Mutating an antibody Fv against a HicB-like antitoxin

Our target is a bacterial HicB-like antitoxin domain-containing protein: MRDLRQYPFEIHPLSDDDGGGYLISFPDFSECISDGETVEEAIQNGQDALAETIAALESIGQPVPEPGSGGDYSGKFIQRVPKSLHARLAARAKQEGVSMNSLVISFLSESLGKRETA

Our starting Fv, with each chain numbered sequentially, is: VH: QVQLVQSGAEVKKPGASVKVSCKASGYSYSFKGINWVRQAPRQGLEWMGMIYRFRGKTRYAQKFKDRVTMTRDTSTSTVYMELSSLRSEDTAVYYCARVTYIGVFVYIYDYWGQGTLVTVSS VL: DIVMTQTPLSLSVTPGQPASISCRSSESVLTSNGNIPLYWYLHKPGQPPQLLIYLASNRYSGVPDRFSGSGSGTDFTLKISRVEAEDVGVYYCMQSIKGLSTFGGGTKVEIK

Structure prediction before any mutation:
Amino acid sequence: MRDLRQYPFEIHPLSDDDGGGYLISFPDFSECISDGETVEEAIQNGQDALAETIAALESIGQPVPEPGSGGDYSGKFIQRVPKSLHARLAARAKQEGVSMNSLVISFLSESLGKRETA
Amino acid sequence: QVQLVQSGAEVKKPGASVKVSCKASGYSYSFKGINWVRQAPRQGLEWMGMIYRFRGKTRYAQKFKDRVTMTRDTSTSTVYMELSSLRSEDTAVYYCARVTYIGVFVYIYDYWGQGTLVTVSS
Amino acid sequence: DIVMTQTPLSLSVTPGQPASISCRSSESVLTSNGNIPLYWYLHKPGQPPQLLIYLASNRYSGVPDRFSGSGSGTDFTLKISRVEAEDVGVYYCMQSIKGLSTFGGGTKVEIK
């Protein structure tokens, strides 16, 4: 039985341009996000969303991240790239029979490895 | 899979009210709220308003703010849109659409209901 | 309210040829976090609208790569590099600043 209170979270105020209130996210999960009018409501709604997320993952047999497993780094980020680069990545991933995510991970790992050994 | 199922078609007289339901089902972890959008015959899409999933807060388009009320029942995952003082111009197909977070400050309108035809005739 | 103006009102396109749709907003579509809540939808007869592009330039999952979005500030463009028969319908831009959305008037795309 997981203690939901052990999962770290982040609170971000939402500007008027984003509809106001506060957004809560759980870095251990790729897409566990909620909001509220106050910080207290955002935390409560976030804990409800967290429970729902865990239940959904369990219902489809997917692993549930451990608390702190994605602490400072979730392993997920959003990057805007030129359209031509996006198309080249998609085409190359199809050619190699892997996901675009896997291909990007491979390229980044290779590049970082070269800098460490050079 | 996420589905939005709306209540059935309605026929109303001018001056009456209509209440359309939208029930969400399926797996969704980061559900922000529900929009309502309508399309009158031979016209474009028209945004009516939004209700937040957890906050209960509503945002209405200026055109509808005096006649529309959106409510929620979190226990059944159902949202309601009520439009009062109906006119013939309110004859339209009414859609609900889900707003989903896909990242911090990143959200999309990814799932739409099947639509509900409301006919207002004298 | 932010007014969204689309041009043209309609396009008649030979299959395989490009199409370009313009959307102009009465005010800048930009949040304080640098996001551009500008969306493109396709509405086919008898179906609910379907999302094509989000945040001005991001292609939604499953949308063919012949669709691309661009623009910032008040001027936005949807391009279809090679129009196919399945692309027939009415295209809408939509902005969502401050949790208040408005649609453009629509652009009907037909095959010649």
């Amino acid at each position: 039985m997981r203690d939901l209170r052990q999962y770290p979270f982040e609170i971000h105020p939402l500007s008027d341009d984003d509809g106001g209130g506060y957004l809560i996210s759980f870095p251990d999960f790729s897409e566990c996000i909620s909001d509220g009018e106050t910080v207290e409501e955002a935390i409560q709604n976030g804990q409800d969303a967290l429970a729902e997320t865990i239940a959904a993952l369990e219902s489809i047999g997917q692993p549930v991240p451990e608390p702190g497993s994605g602490g400072d780094y979730s392993g997920k980020f959003i990057q805007r790239v030129p359209k031509s680069l996006h198309a080249r990545l998609a085409a190359r991933a199809k050619q190699e029979g892997v996901s675009m995510n896997s291909l990007v991970i491979s390229f980044l790992s290779e590049s970082l490895g070269k800098r460490e050994t050079a | 899979q996420v589905q939005l199922v709306q209540s059935g078609a309605e026929v109303k007289k001018p001056g009456a009210s209509v209440k359309v339901s939208c029930k969400a089902s399926g797996y969704s972890y980061s559900f922000k709220g529900i929009n309502w959008v309508r399309q009158a015959p031979r016209q474009g899409l028209e945004w009516m308003g939004m209700i937040y999933r957890f906050r209960g807060k509503t945002r209405y388009a200026q055109k509808f703010k005096d006649r529309v009320t959106m409510t929620r029942d979190t226990s059944t995952s159902t949202v309601y849109m009520e439009l009062s003082s109906l006119r013939s111009e309110d004859t339209a197909v009414y859609y609900c659409a889900r707003v989903t977070y896909i990242g911090v400050f990143v959200y999309i309108y990814d799932y739409w209901g099947q639509g509900t035809l409301v006919t207002v005739s004298s | 309210d932010i007014v969204m103006t689309q041009t043209p009102l309609s396009l008649s396109v030979t299959p395989g040829q490009p199409a370009s749709i313009s959307c102009r907003s009465s005010e800048s579509v930009l949040t304080s976090n640098g996001n551009i809540p500008l969306y493109w939808y396709l509405h086919k007869p008898g179906q609910p609208p379907q999302l094509l592009i989000y945040l001005a330039s991001n292609r939604y999952s499953g949308v063919p790569d012949r669709f691309s979005g661009s623009g910032s500030g008040t001027d936005f463009t949807l391009k279809i590099s090679r129009v196919e028969a399945e692309d027939v319908g009415v295209y809408y831009c939509m902005q969502s600043i401050k949790g208040l959305s408005t649609f453009g008037g629509g652009t009907k795309v037909e095959i010649k």

All the structures and effects we discuss come from computation, and none has been measured in an experiment.

We begin with H:Y52K + L:S57Y, where H: and L: mark the antibody's heavy and light chains; target residues carry no prefix. H:Tyr52 grazes the target's Asp18 and Gly19, while L:Ser57 has no steady contact. We evaluate the pair for binding, and the predicted call is unfavorable. No reliable pose emerges, so we cannot say which mutation is responsible. The starting design remains our best so far, the incumbent.

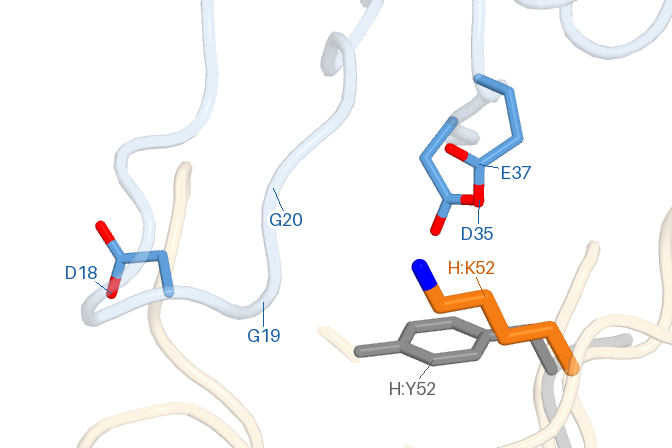
H:Y52K is laid onto the earlier pose near Asp18 and Gly19, with the old side chain gray, the new one orange and target residues blue. Throughout, dashed lines are the polar contacts of just the one model drawn; only those that persist from model to model count as bonds in the text.

Next comes H:Y27K + L:G99H. H:Tyr27 rests against Ala56 and Ile60, and L:Gly99 just reaches Asp17 and Gly19. This candidate is expected to bind more strongly, and it becomes the incumbent. H:Lys27 makes no lasting contact, but L:His99 now lies against Asp18. Giving glycine's position a side chain that reaches this acidic loop may help, although we cannot separate the two mutations.

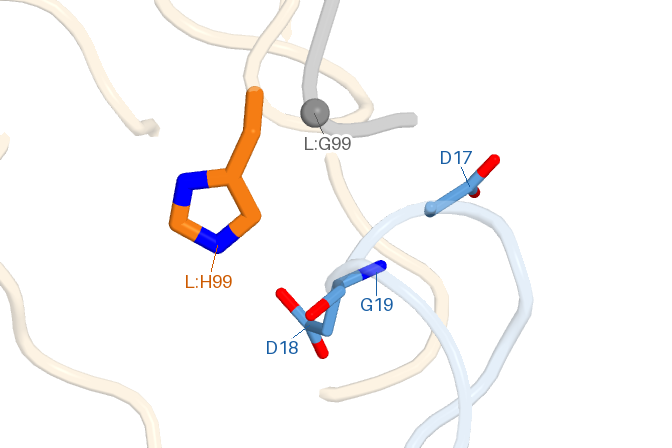
L:G99H is shown beside the target's Asp17, Asp18 and Gly19.

Now take H:K57R + L:H99Y. H:Lys57 brushes Gly19, and L:His99 has its contact with Asp18. In this candidate, predicted recognition of the target is poorer. The model cannot place it with confidence, so the contacts offer no explanation, and we keep both original residues.

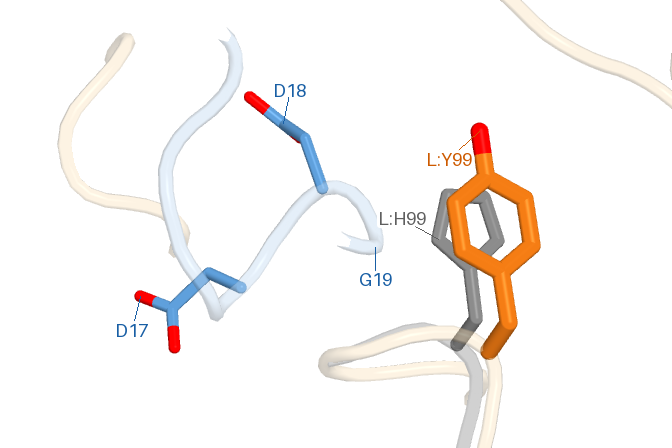
L:H99Y appears with the target's Asp17, Asp18 and Gly19.

L:T31S removes a methyl group from a residue that has no steady target contact in the incumbent. The computed call on binding is neutral. Serine makes no regular contact either, which probably explains the indifference, and the incumbent stays.

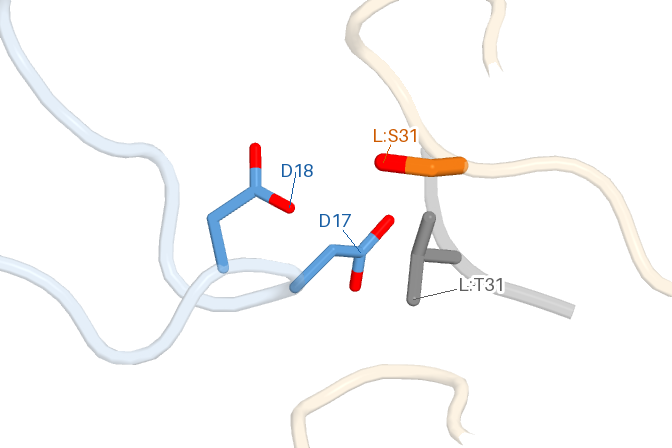
L:T31S is shown near the target's Asp17 and Asp18.

H:Y52N + H:Y101I replaces two aromatic residues. H:Tyr52 sits against Gly19, while H:Tyr101 lies across the strand residues Leu23, Ile33, Ser34 and Asp35 and hydrogen-bonds to Asp35. We expect far weaker binding than the incumbent's. There is no trustworthy pose, but isoleucine offers neither a flat ring nor a hydroxyl, so losing that strand contact is a plausible contributor.

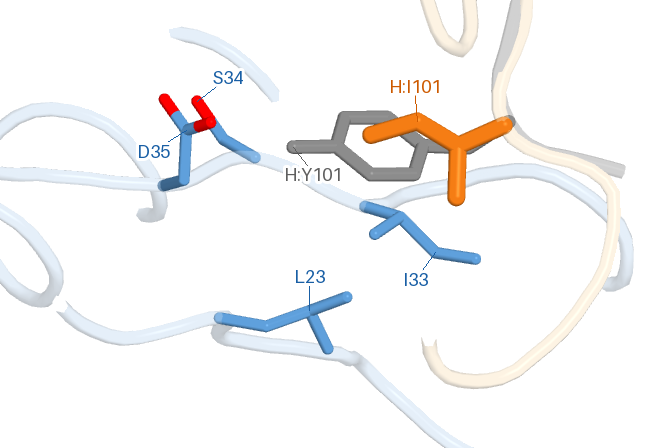
H:Y101I is laid onto the earlier pose beside the target's Leu23, Ile33, Ser34 and Asp35.

H:V104P changes a residue in the third heavy-chain binding loop that leans on His12. Modelled recognition of the target is intact, at about the incumbent's level. Proline rests on Ile33 instead, apparently trading one small nonpolar contact for another. We keep the valine.

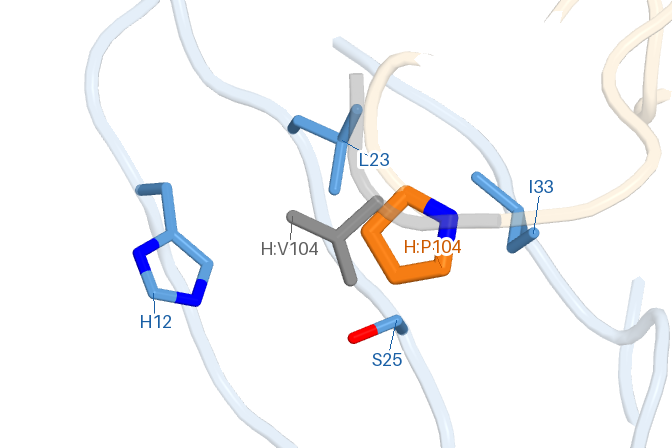
H:V104P is shown among the target's His12, Leu23, Ser25 and Ile33.

Consider H:R59K + L:H99K. H:Arg59 hydrogen-bonds to the backbone of Asp16, and L:His99 touches Asp18. Evaluated for binding, the pair gets an unfavorable prediction, with no dependable pose. Lysines might seem natural beside an acidic loop, so the result suggests that shape and hydrogen-bond geometry matter along with charge.

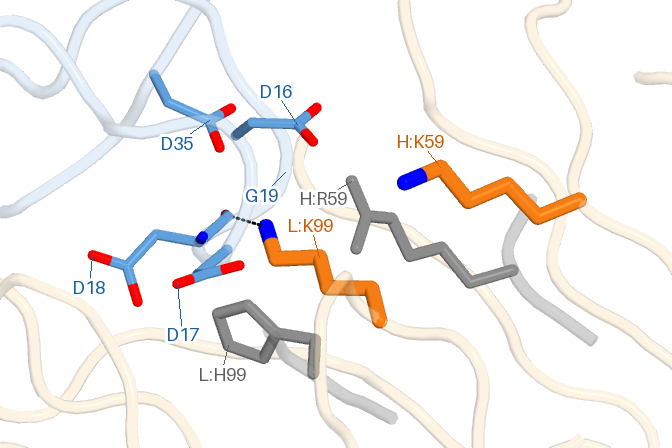
H:R59K + L:H99K is shown with the target's Asp16, Asp17, Asp18 and Gly19.

In H:Y52V + L:N33Q, we replace the ring against Gly19 and lengthen L:Asn33, which currently has no stable partner. This candidate is predicted to bind more weakly than the incumbent. H:Val52 only skims Gly19, and L:Gln33 scarcely reaches Glu110. Glycine leaves the backbone exposed, and a short branched side chain probably covers it less well than a ring.

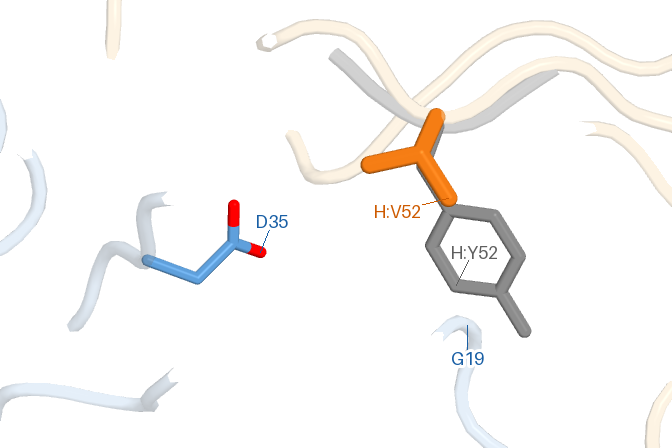
H:Y52V is shown near the target's Gly19 and Asp35, with the old binder laid onto the new pose.

H:R59W + H:Y101T alters the arginine bonded to the Asp16 backbone and the tyrosine spanning Leu23 and Ile33 through Asp35. Predicted recognition is much poorer, and no convincing pose is found. Threonine keeps a hydroxyl but is probably too short to stand in for tyrosine. Putting a bulky, neutral tryptophan by the acidic loop may add to the cost.

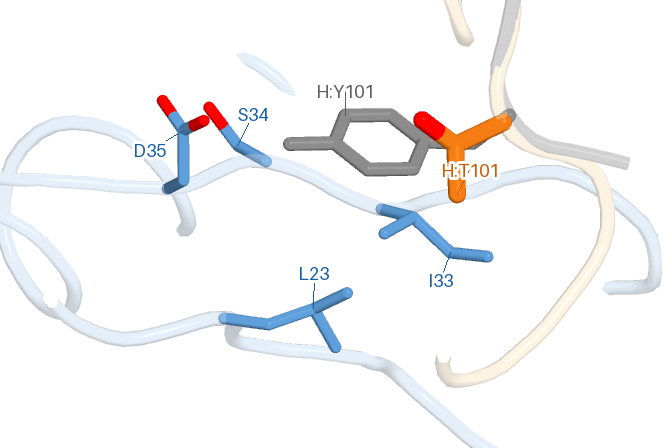
H:Y101T is laid onto the earlier pose by the target's Leu23, Ile33, Ser34 and Asp35.

We turn to H:Y52F + H:I102K. H:Tyr52 covers Gly19, while H:Ile102 makes only glancing contact with Ser30 and Glu31. The computed call on binding is favorable, and this is our new incumbent. H:Phe52 lies against Asp18 and Gly19, and H:Lys102 forms a salt bridge with Glu31. Elsewhere, H:Arg53 gains a salt bridge to Asp35, H:Lys57 meets Asp16, and H:Tyr107 hydrogen-bonds to Asp18. Keeping a ring while adding a complementary charge seems to suit this surface, though neither mutation can take sole credit.

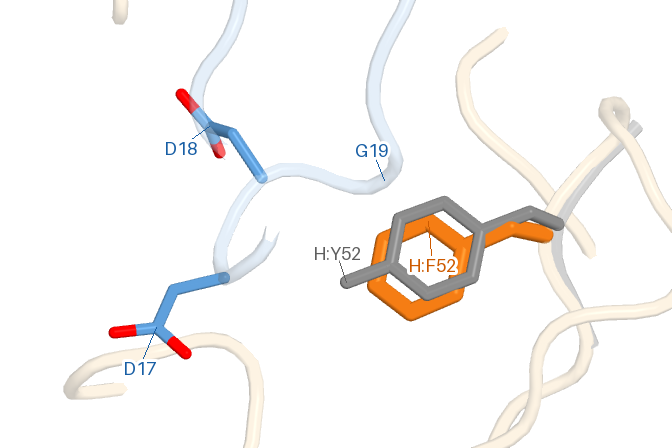
H:Y52F is shown by the target's Asp17, Asp18 and Gly19, with the old binder laid onto the new pose.

The next candidate is H:R55W + H:Y107H. H:Arg55 forms a salt bridge with Glu37, and H:Tyr107 touches and hydrogen-bonds to Asp18. We expect much weaker binding than the incumbent's. Without a reliable pose we can only infer why: tryptophan cannot make the salt bridge, and the shorter histidine may miss Asp18.

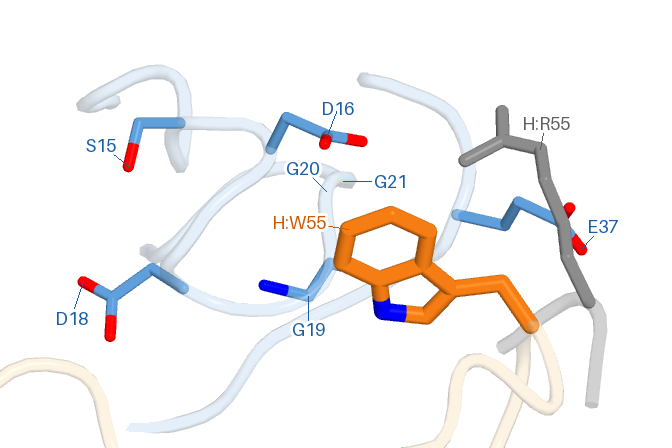
H:R55W is laid onto the earlier pose near the target's Glu37 and Asp18 through Gly21.

With H:K57N + H:V104T, we change a lysine that touches Gly19 and pairs with the charge of Asp16, along with a valine now resting on Leu23. Modelled recognition is poorer. H:Asn57 hydrogen-bonds to the Asp16 backbone, and H:Thr104 still meets Leu23. H:Arg55 picks up Gly20, but L:Lys98 loses a salt bridge to Asp17. Reduced charge pairing with the acidic loop is a likely cause.

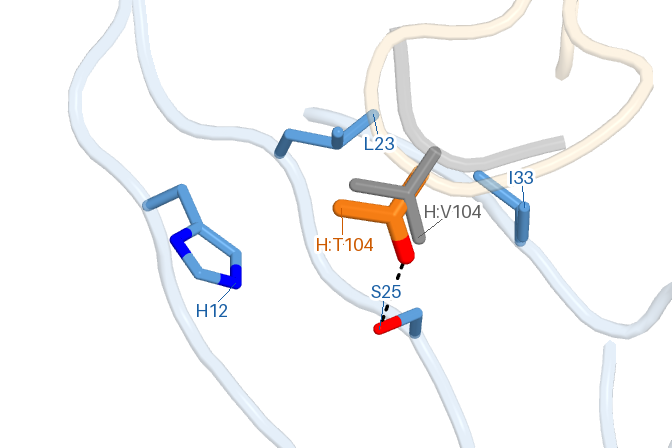
H:V104T appears with the target's His12, Leu23, Ser25 and Ile33.

Now consider H:K27R + H:Y101G. H:Lys27 grazes Glu52, while H:Tyr101 contacts Leu23, Ile33 and Asp35, keeping its hydrogen bond. The predicted call on binding is strongly unfavorable, and the pose is uncertain. Glycine removes the side chain altogether, which seems a likelier cause than the conservative exchange at the edge of the site.

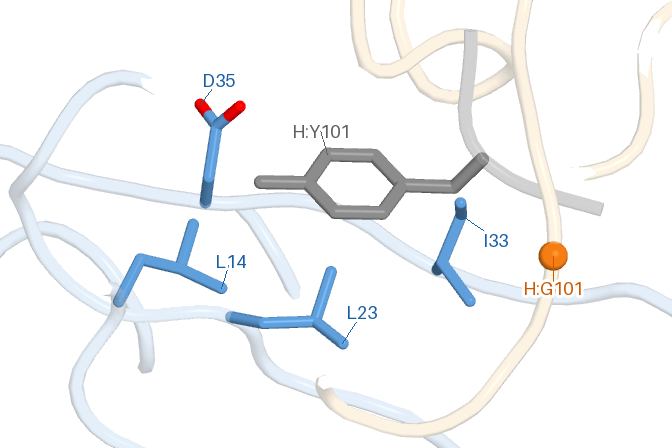
H:Y101G is shown with the target's Leu14, Leu23, Ile33 and Asp35.

H:G103Y + H:V104L enlarges two neighbors: H:Gly103, which brushes Ile33, and H:Val104, which sits on Leu23. This candidate is expected to bind more weakly than the incumbent. H:Tyr103 only skims Ser30, Glu31 and Ile33, while H:Leu104 reaches both His12 and Leu23, and H:Phe105 gains Leu23. These added contacts do not explain the decline; perhaps the loop benefits from glycine's flexibility.

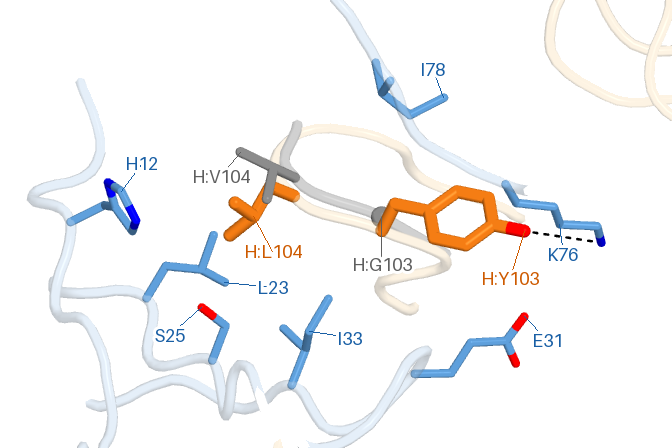
H:G103Y + H:V104L is shown near the target's His12, Leu23, Glu31 and Ile33, with the old binder laid onto the new pose.

In H:S30I + H:V104F, the old serine touches and hydrogen-bonds to Ser34, and the valine again starts on Leu23. Predicted recognition is poorer. H:Ile30 has no steady contact, although H:Phe104 covers His12 and Leu23, H:Phe105 gains Leu23, and H:Lys32 meets Asp18. The lost hydrogen bond may outweigh those gains, or extra bulk at H:104 may be unhelpful.

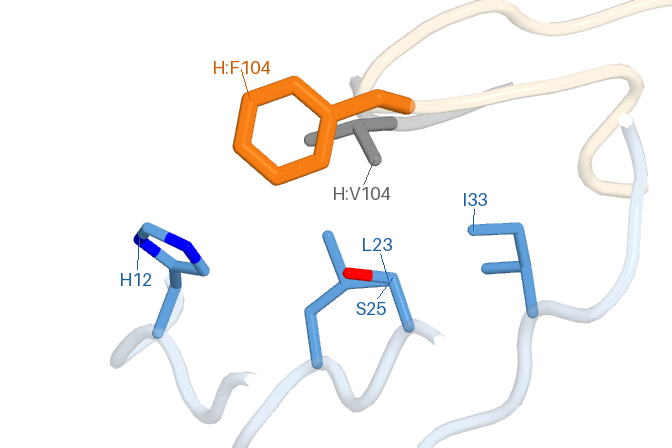
H:V104F is shown among the target's His12, Leu23, Ser25 and Ile33.

H:F54N replaces a ring that lies against Gly21, Asp35, Gly36 and Glu37. The computed call on binding is favorable, and this candidate becomes the incumbent. H:Asn54 hydrogen-bonds to the backbones of Gly20 and Gly36 while staying against Gly36 and Glu37. H:Lys32 gains contact with Asp18 and a salt bridge to Asp35, and H:Arg53 bonds to the Asp35 backbone, though H:Val104 leaves Leu23. A small amide probably satisfies exposed backbone groups that phenylalanine can only cover.

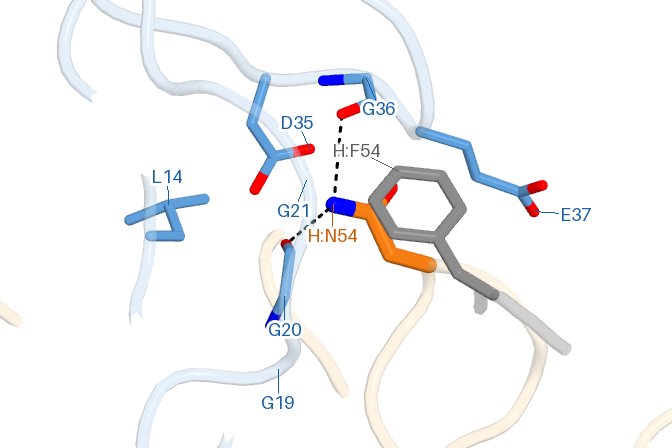
H:F54N is shown with the target's Gly20, Gly21, Asp35, Gly36 and Glu37.

Our best design therefore carries H:Y27K + H:Y52F + H:F54N + H:I102K + L:G99H. It is predicted to bind far better than the start, with moderate confidence in its modelled interface. Its sequence is: VH: QVQLVQSGAEVKKPGASVKVSCKASGKSYSFKGINWVRQAPRQGLEWMGMIFRNRGKTRYAQKFKDRVTMTRDTSTSTVYMELSSLRSEDTAVYYCARVTYKGVFVYIYDYWGQGTLVTVSS VL: DIVMTQTPLSLSVTPGQPASISCRSSESVLTSNGNIPLYWYLHKPGQPPQLLIYLASNRYSGVPDRFSGSGSGTDFTLKISRVEAEDVGVYYCMQSIKHLSTFGGGTKVEIK

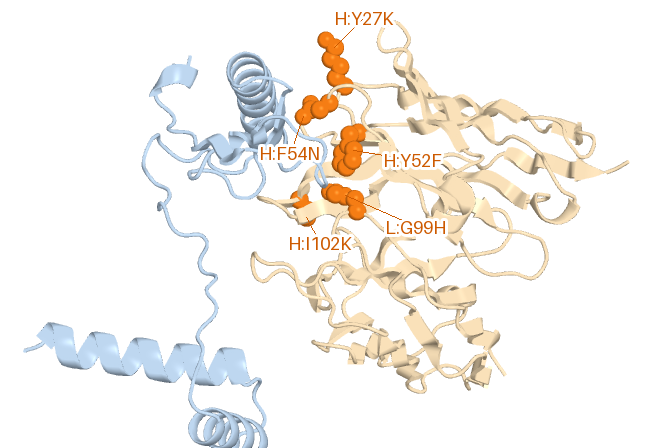
The whole final complex has the target in pale blue and the binder in pale orange, with side chains that differ from the start as orange spheres.

So what does this target want? The predictions favor tyrosine at H:101, lying over Leu23 and Ile33 and bonding to Asp35. Every candidate that replaces it fares far worse, although each carries a second mutation. They also favor an aromatic ring at H:52 against Asp18 and Gly19, and a small hydrogen-bonding amide at H:54 beside the glycine backbones.

Around these, the favored design meets acidic residues with positive charges: H:Lys57 with Asp16, H:Arg59 with Asp17, H:Lys32 with Asp18 and Asp35, H:Arg53 with Asp35, and H:Lys102 with Glu31. H:Arg55 and the framework's H:Arg72 engage Glu37. H:Tyr107 and L:His99 hydrogen-bond to Asp18, and H:Ser30 to the Ile33 backbone. H:Tyr29 rests on the target's helix, while H:Phe105 covers His12, Leu14 and Leu23.

With the caution that paired mutations share the blame, the predictions argue against removing the rings at H:52 and H:101, giving up charges or hydrogen bonds at the interface, or adding bulk at H:103 and H:104 simply to touch more of the target.